# Fitting a helical minibinder to a restriction endonuclease S subunit

The binder covers a mostly helical surface of a bacterial restriction endonuclease subunit S. Aromatic and leucine side chains fill the middle, with a partly hydrophobic, acidic loop on one flank and a more polar rim on the other.

Target sequence: MAIFGAGSTWYGSDEKKDYFFEKGIYEIGWDYPDAKDLYDAFSLLKAGDIIYLKSSSPGSRDIRVKGVGIVTTSFLHSLFLGSNPSKLDIESEEITVRMQVKWIIKNDFYISIPMSEGKMTNVRAATFYEESLPYVQKEIIDKLFP

Starting 94-residue minibinder: RRRRRERLIALLEGFLEDGGDFDKLLERINAVEDEKEREFFLNIYELAKTAFDNAARRISEGSDGYEYLYKDAKELREALLREVRQFIEELRRQ

In silico complex, binder last:
């Protein structure tokens, strides 16, 4: 089980969290060719992984969590057979992947990372990343299993 | 459009026949004359290979529970081939 942080505001202003909650999905707002680094991280997802939707500033210790869900299908399955068919049609020119997610928490809460956790990096400024800080991992898990 | 879909099916069928050999798949894609089609097929290849390699690495490292989903890389490859086979069937229905 791995935990991932994910942005849900597309193009800097288009909030997609309610769309994701309604459809039971997560997807990146860019095609693969335009965001290969994000898809490298995105391809790490498997069934049973946790995604948290977030907003945070670069280097901030404060994280707004917008929702938390559990991935229900593998990336390989979703690439080929996702519930909303992949746009692998040559004529569409779009290559995107829509992961199936069971959203469990659909409301805001905040995580404040204490100074004892050391220096903050810019990892949480990315749209999609694996969460490696044990403090944040524990806060997410405690919300899911209070 | 129909010709491009049939070409994708042929590439994926070759991949199945080769037992999921990504190097041979890449060679076949690089032989595609049309640059736009070659680029599109290459992007599909990169995504699938990246996903496979990431999963295989996590299985070998025994991290985050991947080793409980798949016993080894052989089992992972068998799963990939099942997904590809199902995808070919879906492409033919379109």

The binder's helix 3 runs from target I90 and I95, across target Y32 and F75, to target L44, while its helix 4 covers target F80. All structures and outcomes here are computed predictions rather than measurements. Each trial edits the parent, the best design so far, and its edits carry forward only if it ranks better.

## Trial 1

L47M, D64I and E83V together rank level with the parent. On helix 3, methionine keeps most of leucine's partners, trading target Y39 for I95. Loop residue 64 loses its salt bridge to target K46, and V83 gives up a hydrogen bond to target H77 while reaching L81. Gains and losses may cancel.

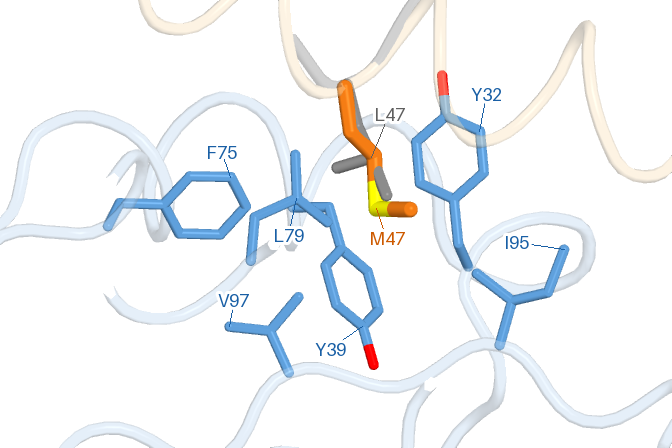
L47M among target Y32, Y39, F75, L79 and I95, with the old side chain gray, the new orange and target residues blue. These views use one predicted model apiece and draw its polar contacts as dashes; the text counts only contacts that most of the models share.

## Trial 2

L47S ranks far worse. Leucine nestles among target Y32, Y39, F75 and L79, whereas the serine variant cannot be placed reliably. A small polar group probably leaves this hydrophobic pocket unfilled.

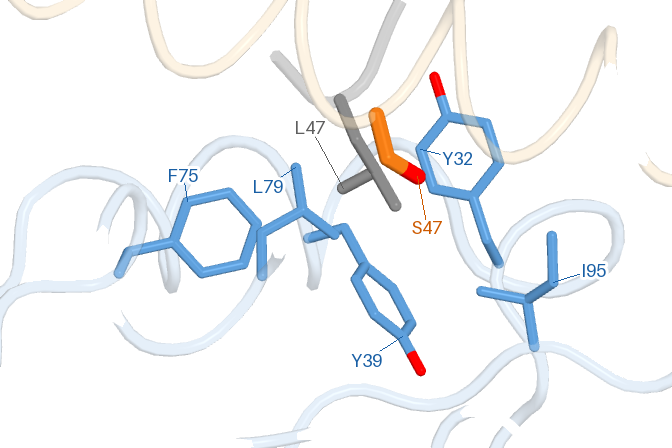
L47S with target Y32, Y39, F75 and L79.

## Trial 3

I44Y, A51L and D64L score far below the parent. Y44 still meets target L88, L51 shifts from target L76 toward S43 and L79, and L64 lets go of target M1 and K46. Added bulk may keep helix 3 from seating, though no edit is isolated.

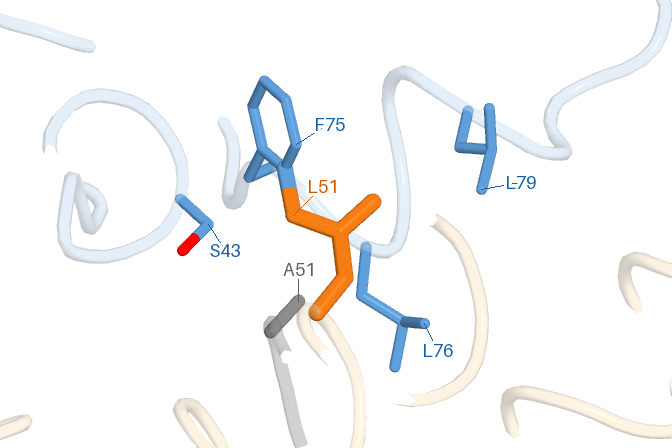
A51L beside target S43, F75, L76 and L79.

## Trial 4

N43K is predicted to weaken binding. This helix 3 residue leaves target Y32 for P33 and hydrogen-bonds to the backbone of target E93. The new bond may not repay the lost contact with the ring.

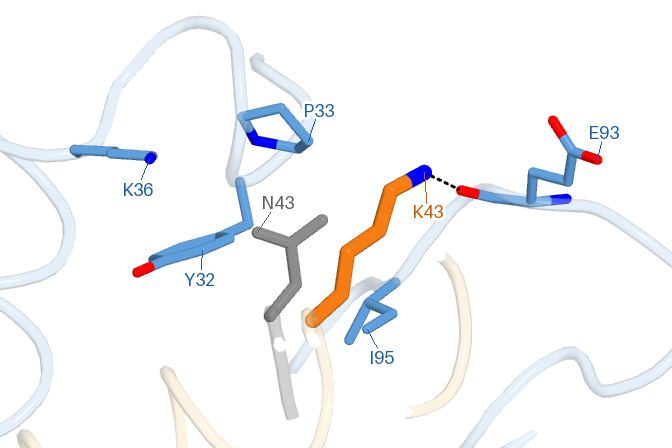
N43K near target Y32, P33 and E93.

## Trial 5

F40Y, E46D and L80E rank worse. Y40 keeps its hydrophobic partners, but the shorter D46 loses the hydrogen bond to target Y32 and the salt bridge to target K36. On helix 4, E80 leaves target F80 and brings a charge beside target L76. Either loss could matter.

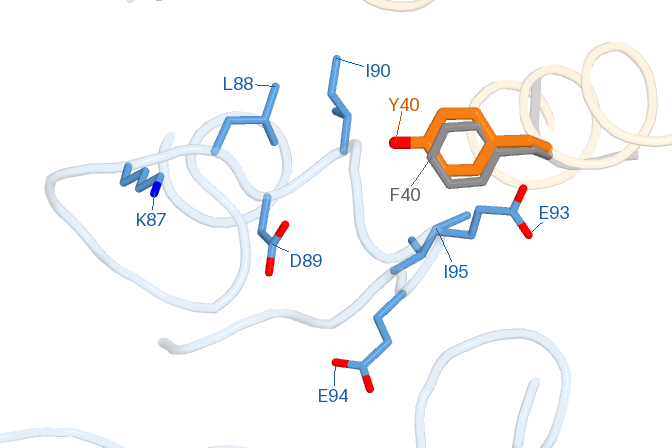
F40Y against target I90, E93 and I95.

## Trial 6

With L8K and R57M, the design scores below the parent. K8, on helix 1, gains a salt bridge to target D89, while M57 loses a marginal contact with target L44. Binder T50 and R58 also lose partners, perhaps outweighing the gain.

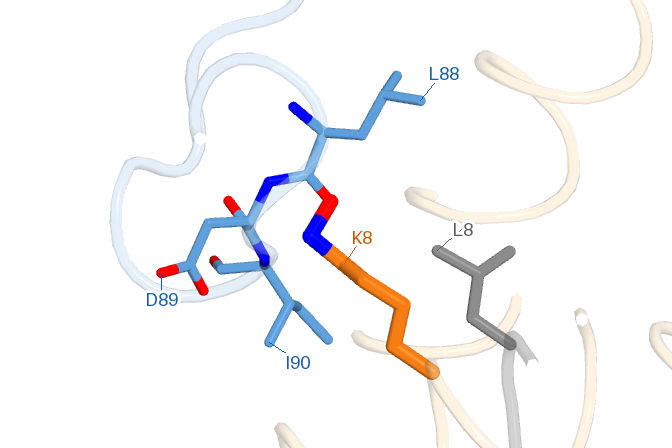
L8K beside target L88, D89 and I90.

## Trial 7

N43S, T50D and D64L are predicted to weaken binding sharply. S43 retains asparagine's partners, but D50 sets a carboxylate beside target D40, where threonine rests in the parent. Repulsion is a plausible cause, alongside the loss of binder D64's polar contacts.

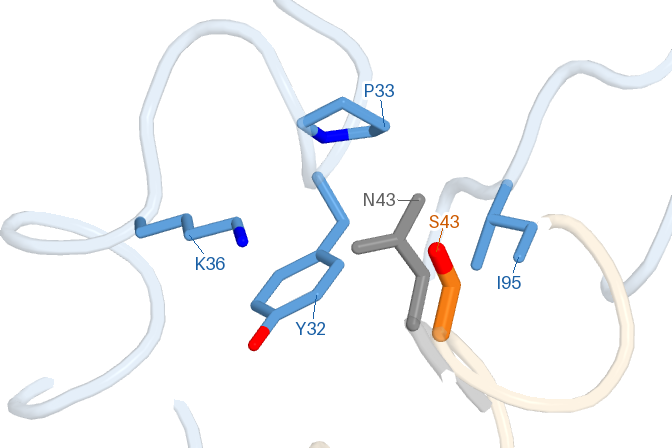
N43S with target Y32 and I95.

## Trial 8

A51V leaves the ranking essentially unchanged. Valine lies against target F75 and L76 as alanine does, so there seems to be room for a little more bulk, although binder L47 loses touch with target F75.

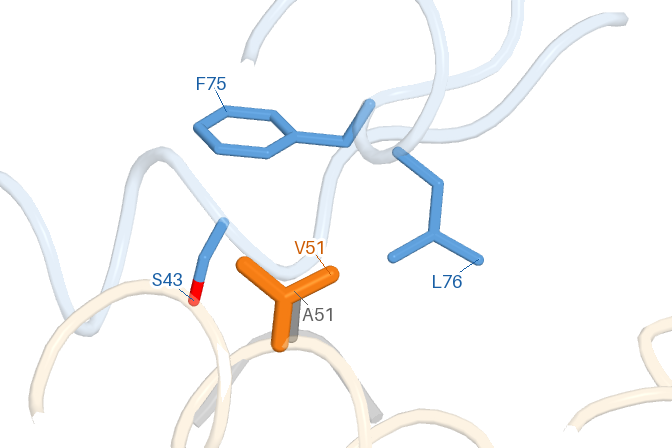
A51V beside target S43, F75 and L76.

## Trial 9

L47S with A48F ranks far worse, and no dependable complex emerges. In the parent, A48 touches target F80. A large ring there fails to rescue the neighbouring serine, which is already damaging alone.

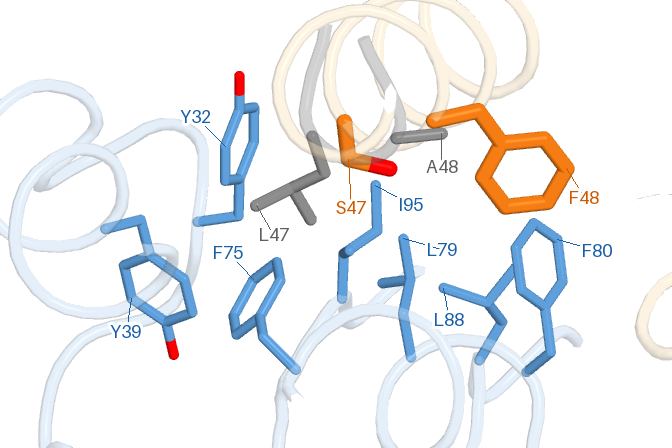
L47S and A48F with target Y32, F75, L79 and F80.

## Trial 10

A10P and N43K score far below the parent. K43 again leaves target Y32 for P33, now without the backbone hydrogen bond. Position 10 has no lasting target contact, so the steeper fall than with N43K alone may reflect proline disrupting helix 1.

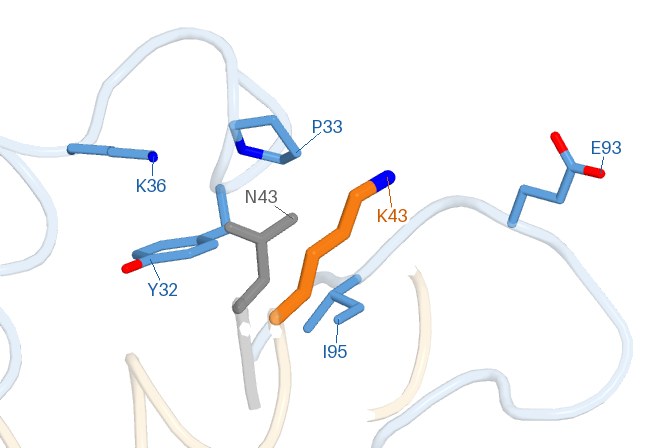
N43K among target Y32, P33 and I95.

## Trial 11

F40E and N54D rank far worse, leaving the binder's placement uncertain. The parent's F40 covers target I90 and I95, and its N54 hydrogen-bonds to target S43 and the D40 backbone. Both edits bring acids toward acidic surroundings, and aspartate lacks asparagine's hydrogen-bond donor, so either could be responsible.

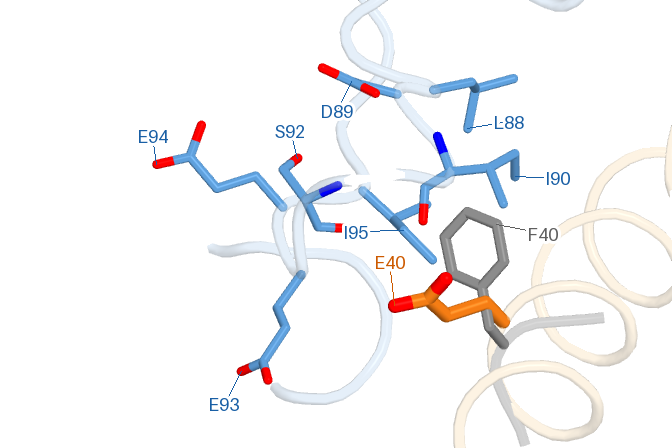
F40E near target I90, E93 and I95.

## Trial 12

E13A, T50S and R58Y score about the same as the parent. Y58 exchanges a salt bridge to target E130 for a hydrogen bond to the target L44 backbone and contact with K46. S50 only grazes target S43, and position 13 stays off the interface. This rim seems to accept alternative arrangements.

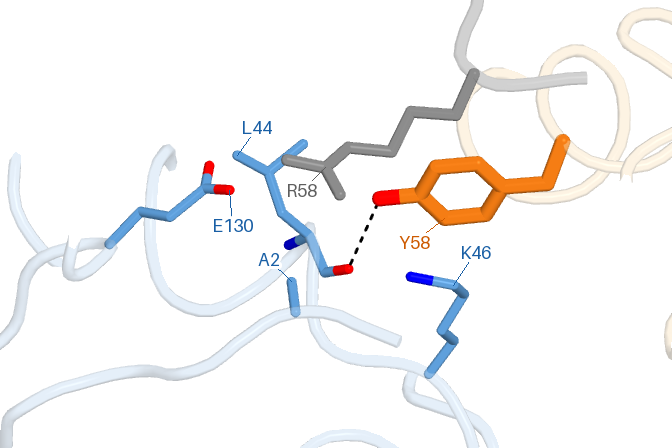
R58Y with target L44, K46 and E130.

## Trial 13

R57K, Q86E and I88V rank better and make the new parent. K57 and E86 draw away from target L44 and L81 respectively, V88 has no regular target partner, and binder I44 gains target I95. These contacts do not readily explain the improvement.

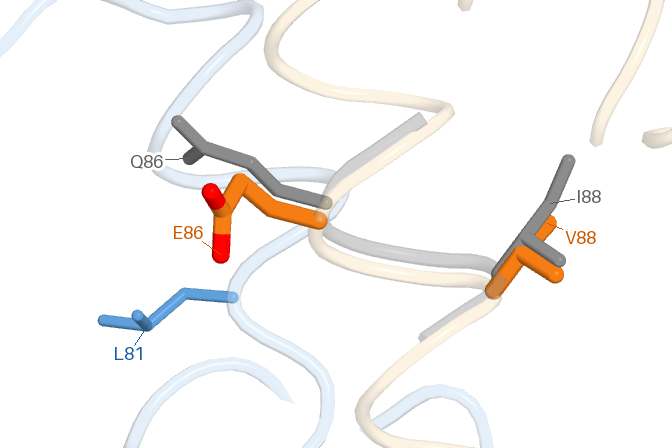
Q86E and I88V with target L81.

## Trial 14

E83Y is predicted to strengthen binding and is kept. On helix 4, glutamate engages only target H77, whereas tyrosine forgoes that hydrogen bond and spreads across target L76, H77, F80 and L81. A broad ring probably suits this largely nonpolar patch better than a charge.

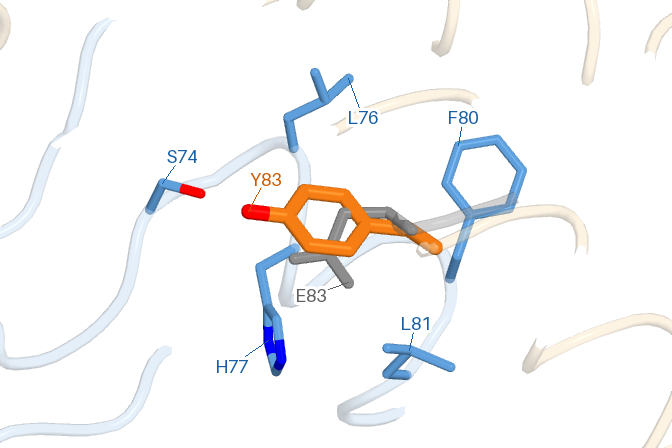
E83Y against target L76, H77, F80 and L81.

## Trial 15

G65D and E75N score above the parent and carry forward. Both sit in binder loops. D65 only brushes target K46, as glycine does, and position 75 makes no persistent target contact, so the interface offers no clear explanation.

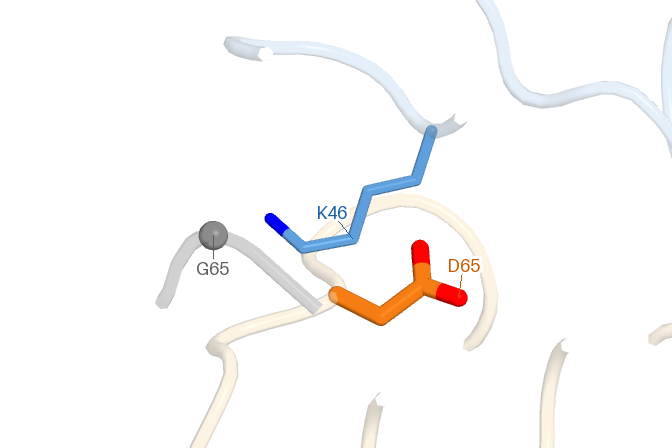
G65D near target K46, with the old binder laid onto the new pose.

## Trial 16

Y83E with E90H ranks worse. E83 recovers its hydrogen bond to target H77 but abandons L76, F80 and L81, while binder H90 picks up target L81. This fits the tyrosine's benefit in trial 14, though H90 may contribute.

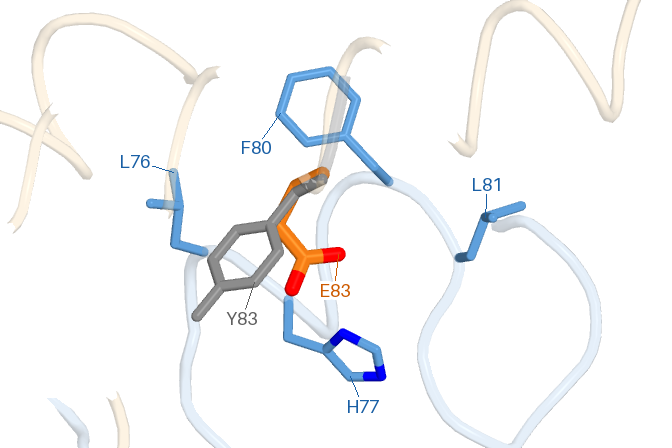
Y83E beside target L76, H77, F80 and L81.

## Trial 17

R4W, S63V and V84I score below the parent. On helix 1, W4 trades a salt bridge to target E93 for contact with D89 and I90, and binder R5 loses its bridge to target E91. Positions 63 and 84 keep their partners. Lost charge pairing is one possible cause.

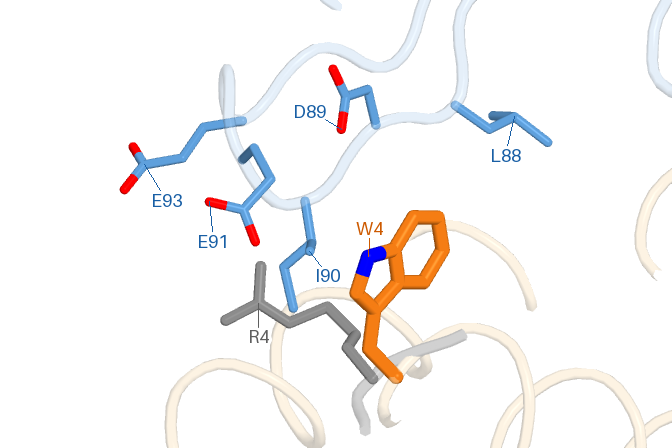
R4W near target D89, I90, E91 and E93.

## Trial 18

L47F, N54Y and E90W rank far worse. F47 extends to target I95 and V97, and W90 reaches target G82 and P85, but Y54 loses asparagine's hydrogen bonds. That loss, or crowding in the pocket, may outweigh the added contacts.

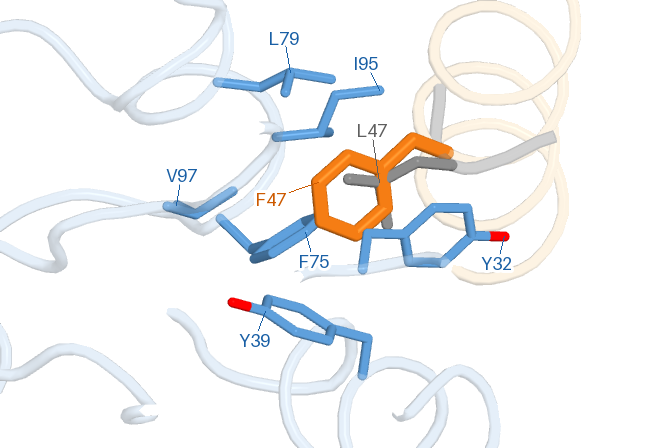
L47F among target Y32, Y39, F75, L79, I95 and V97.

## Trial 19

R1I, L47G and E86S are predicted to weaken binding greatly, and no convincing bound arrangement appears. The parent's R1 skims target E91 and its E86 touches target L81. Removing the L47 side chain is the likeliest cause, by analogy with L47S.

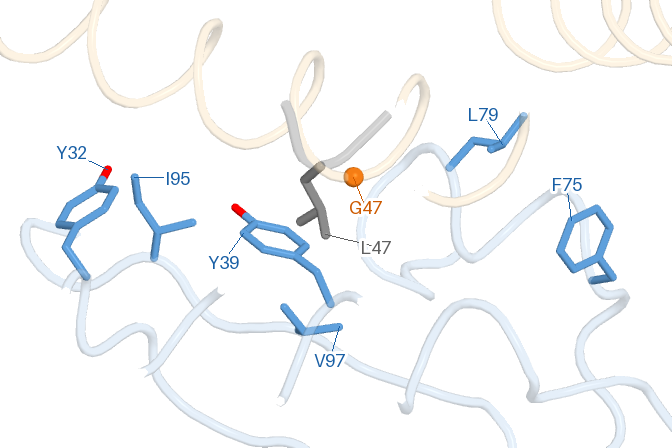
L47G with target Y32, Y39, F75 and L79.

## What this target wants

The best design comes from trial 15 and carries R57K, G65D, E75N, E83Y, Q86E and I88V. It ranks far better than the start, with a confidently predicted interface.

Final sequence: RRRRRERLIALLEGFLEDGGDFDKLLERINAVEDEKEREFFLNIYELAKTAFDNAAKRISEGSDDYEYLYKDAKNLREALLRYVREFVEELRRQ

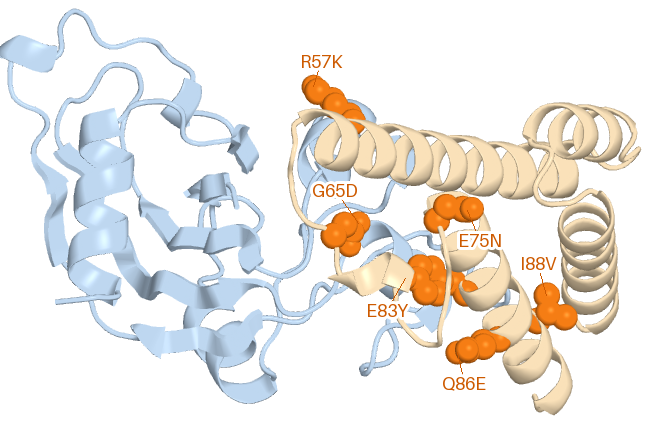
The final complex, with the target pale blue, the binder pale orange and side chains changed from the start as orange spheres.

The predictions favor a medium-sized hydrophobic residue at binder position 47, among target Y32, Y39, F75 and L79, and tyrosine at 83, over target L76, H77, F80 and L81. Single edits support both, along with asparagine over lysine at 43 and either alanine or valine at 51.

Combined edits suggest, less firmly, keeping hydrophobic binder F40, I44 and L80, hydrogen-bonding E46 and N54, and positive R4 and R5 beside the target's acidic loop. The predictions disfavor serine or glycine at 47, and designs with new acids at 40, 50, 54 or 80, proline in helix 1, or several enlarged side chains along the contact face of helix 3.